Q: The target is a GntR family transcriptional regulator from Planococcaceae: MEKITKQATLADRAYEYIKKMIITGELKPGQELPEEKLAHELGISRTPLREALKRLAIDALIELRKPKPAIVAAFTSQDIVEIMELRRLLEIKGLENLTDDKQRPAIDRLTNNIKRQLQAVEEKKVVEFMDLDQEFHSLLYQNHRNNRLKEMINNVNSGGSRAFLLLSDTAADSSKKAYEEHLSILEAIKQGDVEKAKQQLNIHLDNIESRLLKYSTQEEL

The starting design is a 63-residue minibinder: MKSIEEQLEEAIEFLKKLQEEAAKQGKTQAQVMRDAYDNDDDSEELNKKWVRAKRLIFLLFAS

Modelled complex:
């Protein structure tokens, strides 16, 4: 049935419209999405709207609640601060392990990843860049000696980054800045300068935290 | 209230079990979630876990 009508269905158009409103901030993190109001504003029935909302929930851009209206997914500032503290601990330690003398294959993989990041930035392939970015940070984690961390990395899929790629209306500029930060880290690693590598990584993580906090809601939802 | 470490551990375990279920069915995680939403059973709690897990994992790898 879907293959017969491959052009934009009402559900497809509602999905893209609401997604764009979330991306642009016209629908704010934590904002309620009442079905009757949205259906009326879009000029559609509840059936295609509910399909669109399911797709947004699968993208993790909204949280479905019953009988309460769905809400736009949000990060609290507390979530961001606490996760970034964990990232600093984990990524700095992985970086230290990576600069040990037996990590040449990991350094080679990082080098190839960074080359691909540059190509993605130049070609404006933002989704490809986000996959490469996730891989870059995963490679830092994988050189950690903690088997629990390695298991976590193996169970993560790349879809999560795409769900929140759209929170930045300057994704192309953000990708270029992130690439440059990643390159600075890699160059310090290749020089064997552990302290410089750690400094560059901390700068990068601070920049990430700042960007994320711009899109946070209040500390509690 | 659970610590962020406990919440992250729960998120990872949820995604691991979801991936195992998806593999058994020859589906993606998204397809399994869609089927669960269509079934209407406990879909609110499942969506809450899904969104929470994706948010925490996103933060762990975001740039």

How does it sit?

A: All structures and binding effects here are computed, not measured. The binder's third helix and tail supply most of the interface, running from target L64 and K66 past F75 to R87 and Y141. Helix 1 rests against target I83 and L86, and helix 2 against K54 and I58.

Q: Would you expect W50→L/L60→Y/F61→L to loosen the binder's hold?

A: Yes, the predicted hold loosens sharply. Originally, in helix 3, W50 hydrogen-bonds to the backbone of target A57 and I58, L60 meets target I83, and F61 lies against target Y141 and V156. The mutant has no reliable placement, so contacts cannot apportion blame.

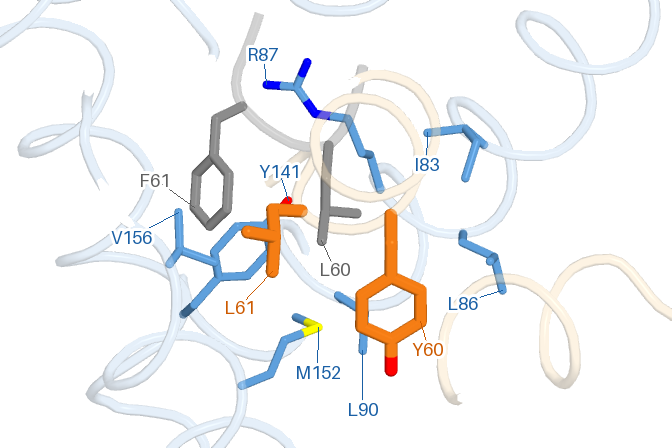
F61→L and L60→Y overlaid on the earlier pose near target I83, R87 and Y141, with old side chains gray, new ones orange and target residues blue. The close-ups each come from a single predicted structure, whose polar contacts are dashed; the description keeps to bonds found in a majority of the models.

Q: Does E44→D/F58→W hurt or help?

A: Neither, by prediction. The shorter D44 keeps the hydrogen bond to target K66's backbone. W58 still meets target F75 and F164, trading G160 for L165 and L212, so this hydrophobic patch seems to accept a larger ring.

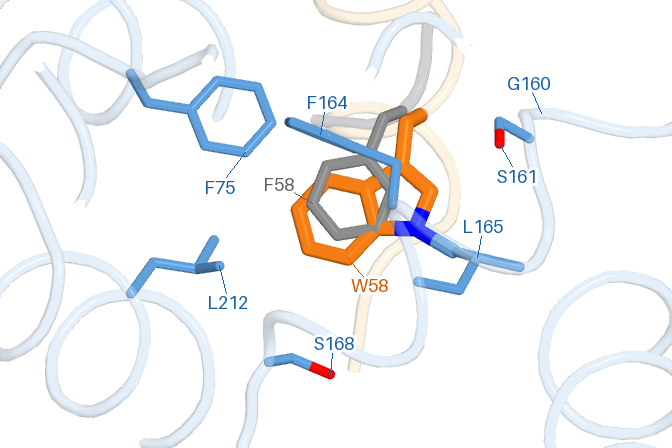
F58→W beside target F75, F164, L165 and L212.

Q: How would predicted binding shift with N47→Y/W50→D/I57→M?

A: It would likely weaken. Y47 loses the hydrogen bond to target L64's backbone, and D50 loses those to target A57 and I58, while M57 stays against target V156. A small, charged aspartate plausibly replaces tryptophan poorly beside nonpolar I58, though its effect isn't isolated.

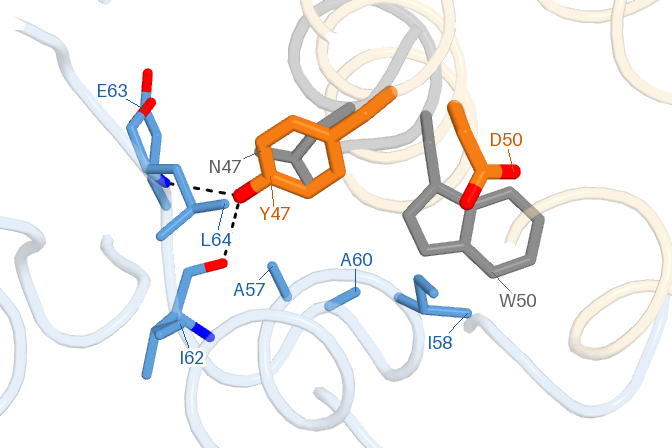
N47→Y and W50→D near target A57, I58 and L64.

Q: Is A30→E/N39→D/N47→F predicted to strengthen binding?

A: No, it probably weakens it greatly, and no dependable pose emerges. In helix 2, A30 originally only grazes target I58, and N39 has no lasting contact. Phenylalanine at binder 47 cannot offer a side-chain hydrogen bond to target L64, which may contribute.

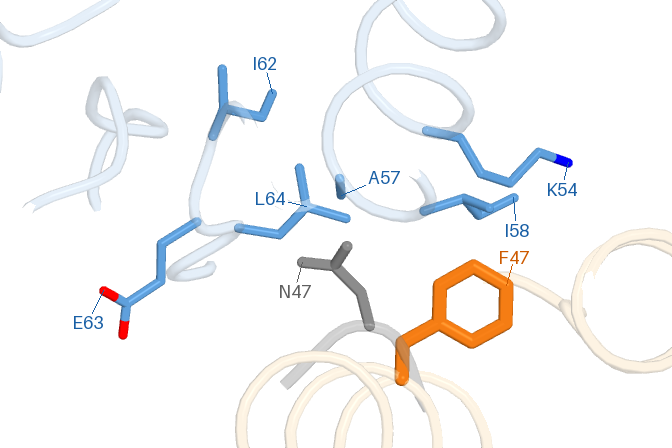
N47→F near target I62, E63 and L64.

Q: Would E5→L/Y37→L be a gain or a loss?

A: A predicted gain, and this mutant becomes the working design. In helix 1, L5 meets target L86 as the glutamate did, plausibly a better match for that nonpolar neighbour. In helix 2, L37 keeps target I58 and L64 and exchanges A57 for K54. Either change could be responsible.

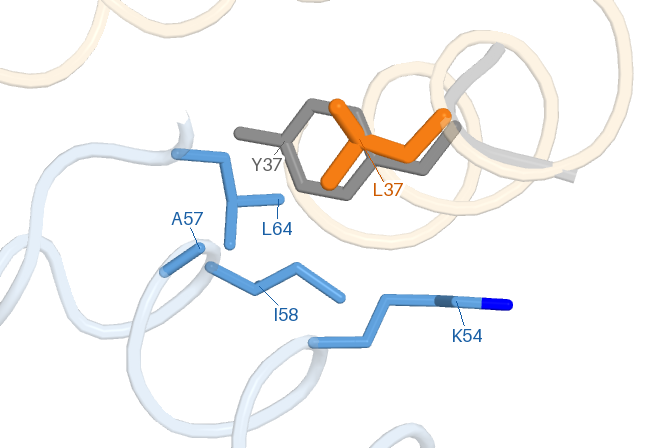
Y37→L among target K54, A57, I58 and L64.

Q: Relative to the working design, would E9→D/K24→E be expected to raise or lower binding?

A: Neither, by prediction, so it isn't kept. These helix 1 positions have no persistent target contact before or after. Binder F61 slips from target S138 at no evident cost.

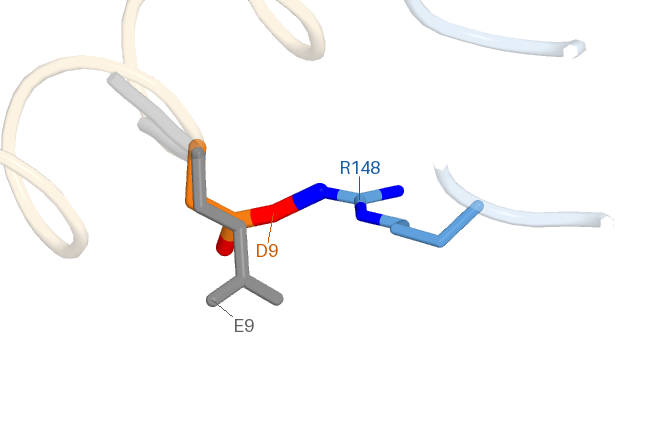
E9→D near target R148.

Q: Would you expect F58→M/A62→E to loosen the hold?

A: Yes, markedly, in the prediction. M58 gives up the ring's contact with target F164. In the tail, A62 touches target L212 and hydrogen-bonds through its backbone to target R87; E62 does neither, merely brushing target D133 and its surroundings. Both the missing ring and a bulky charge near an aspartate could matter.

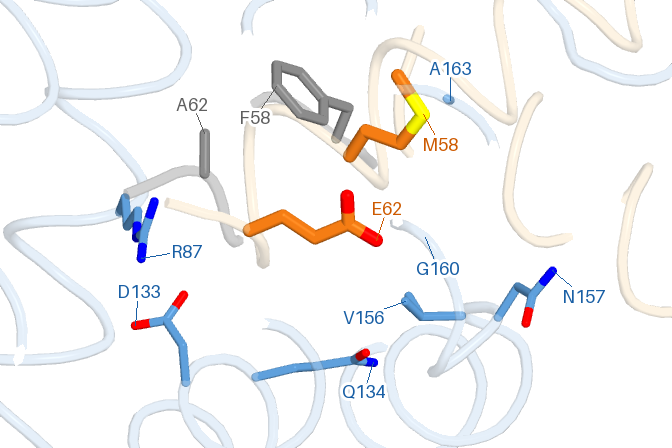
A62→E and F58→M with target R87, D133 and G160.

Q: Does K16→Y/E44→Q/V51→F hurt or help?

A: It is predicted to hurt badly. Y16 shifts from skimming target E151 and N155 to touching R148, and Q44 keeps target K66 but loses R65. F51 spreads from target A60 onto I62, E63 and A73, while binder L59 leaves target L212. The larger ring may nudge helix 3 out of place despite its added contacts.

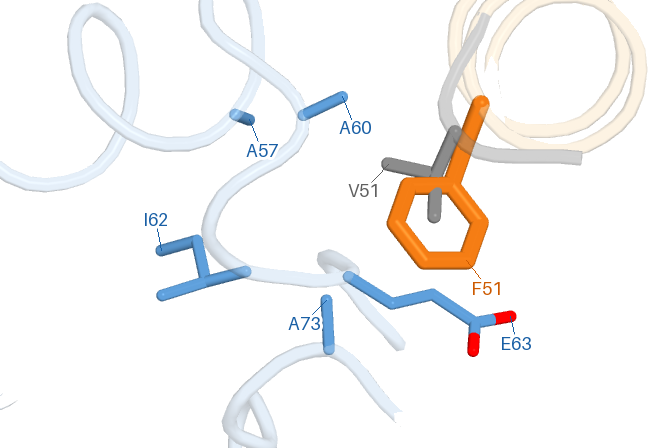
V51→F against target A60, I62, E63 and A73.

Q: How would modelled binding shift with A62→G/S63→T?

A: It would likely weaken. Lacking alanine's methyl, G62 loses target L212, though its backbone bond to target R87 survives. T63 holds target D133 but drops serine's hydrogen bonds to target H137 and R211. New salt bridges elsewhere, to target K66 and D79, apparently don't compensate.

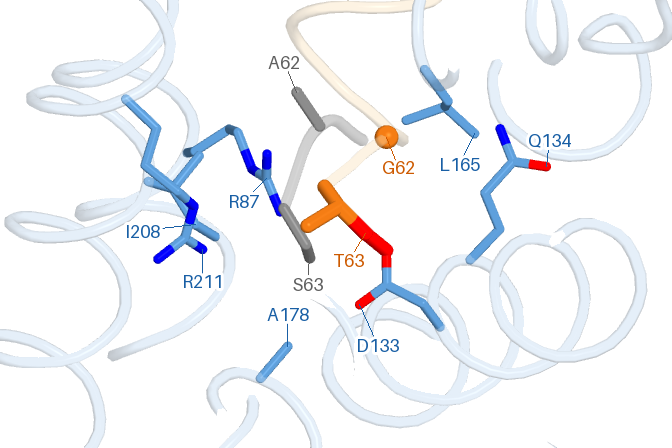
A62→G and S63→T near target R87, D133 and R211.

Q: Is R55→K/F61→E expected to strengthen binding?

A: No, it probably weakens it severely. K55 stays against target F75 and F164. E61 keeps target Q134 but loses S138 and Y141, and binder L60's backbone bond to Y141 disappears. That suggests a carboxylate is a poor substitute for the ring, although the changes aren't separated.

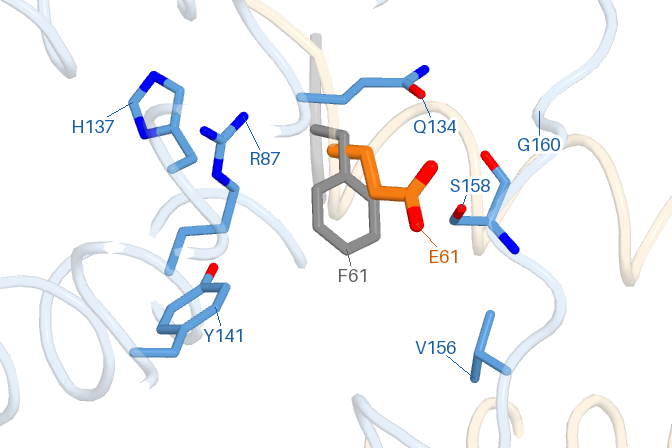
F61→E near target Q134, H137 and Y141.

Q: Would E9→D/E44→N/N47→S be a gain or a loss?

A: A computed gain, and all three join the working design. D9 just brushes target R148. N44 and S47 preserve the hydrogen bonds to the target backbone at K66 and L64, and binder W50 gains target A60. Shorter polar side chains may let helix 3 settle better against this loop.

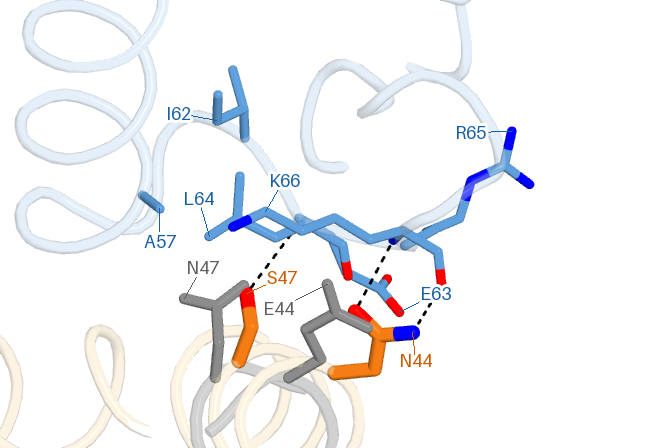
E44→N and N47→S along target L64, R65 and K66.

Q: Would S47→R/R55→M be expected to raise or lower binding?

A: It is predicted to lower it by a lot, with no trustworthy pose. In the working design, S47 bonds to target L64's backbone, and R55 to target A74's while lying against F75 and F164. Arginine may be too large at 47, consistent with the tyrosine and phenylalanine mutants there.

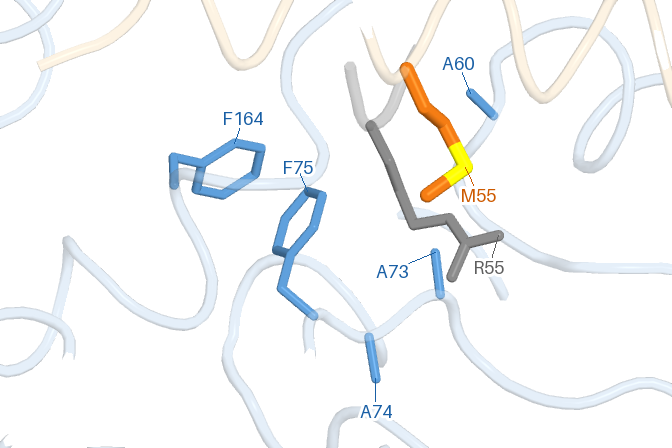
R55→M near target A74, F75 and F164.

Q: Would you expect S43→I/R55→V to loosen the hold?

A: No, the modelled hold tightens, and both carry forward. I43 reaches target L64, whereas serine had no stable partner. V55 retains only target F75, but binder L8 gains target I83. Added hydrophobic contact may outweigh what arginine supplied, and a positive charge at 55 appears dispensable.

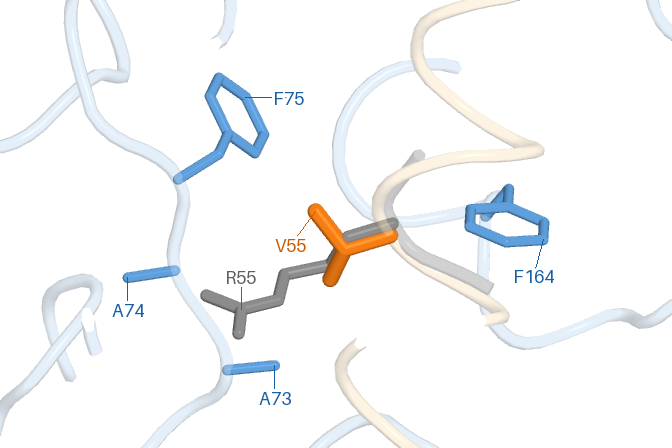
R55→V beside target A73, A74, F75 and F164.

Q: Does L59→M/L60→S hurt or help?

A: It hurts predicted binding heavily. M59 trades target L212 for I80 and loses its backbone bond to target R87. S60 loses target I83 and its backbone bond to target Y141. The leucines probably both fill hydrophobic space and position the binder's backbone for hydrogen bonding.

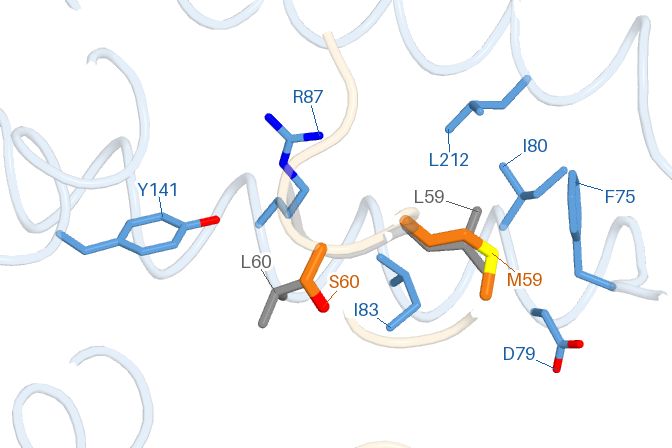
L59→M and L60→S among target I83, R87, Y141 and L212.

Q: How would computed binding shift with N44→Q/A62→T?

A: It would probably not shift, so the working design stands. Q44 still bonds to target K66's backbone. T62 keeps alanine's contacts with target R87 and L212, which may explain why it is tolerated.

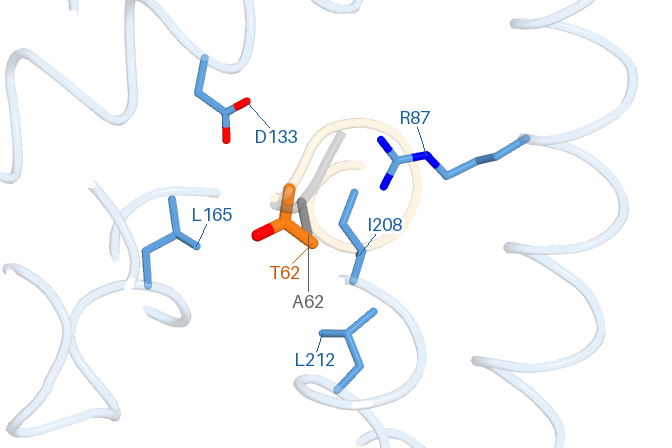
A62→T near target R87 and L212.

Q: Which design comes out best overall?

A: The one carrying E5→L/E9→D/Y37→L/S43→I/E44→N/N47→S/R55→V, predicted to bind far better than the start, with a confidently modelled interface: MKSILEQLDEAIEFLKKLQEEAAKQGKTQAQVMRDALDNDDDINELSKKWVRAKVLIFLLFAS

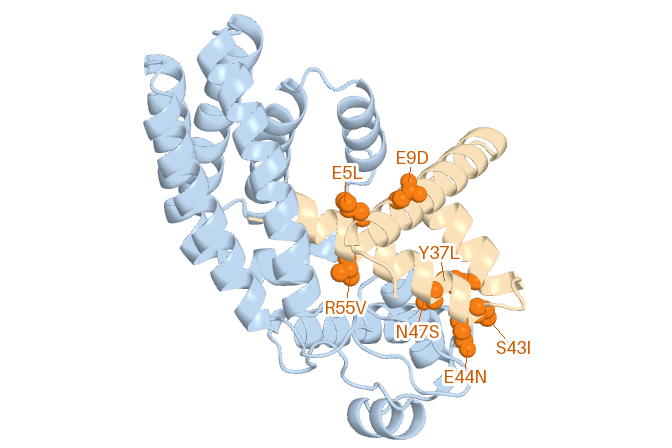
The final complex, with the target pale blue, the binder pale orange and side chains differing from the start as orange spheres.

Q: What does this target want from a binder?

A: The predictions favor a hydrophobic end to helix 3: an aromatic ring at 58 against target F75 and F164, leucines at 59 and 60 by target I83, and phenylalanine at 61 against target Y141. In the tail, they favor alanine or threonine at 62, reaching target R87 and L212, and serine at 63 for target D133, H137 and R211.

Further back, they favor short hydrogen-bonding side chains at binder 44 and 47 facing the target's loop backbone, tryptophan at 50, and aliphatic residues at 5, 37, 43 and 55. They disfavor bulk at binder 47 and 51, acids at 50, 61 and 62, and shrinking 60 or 62. Because every mutant combines changes, each single-position preference remains an inference.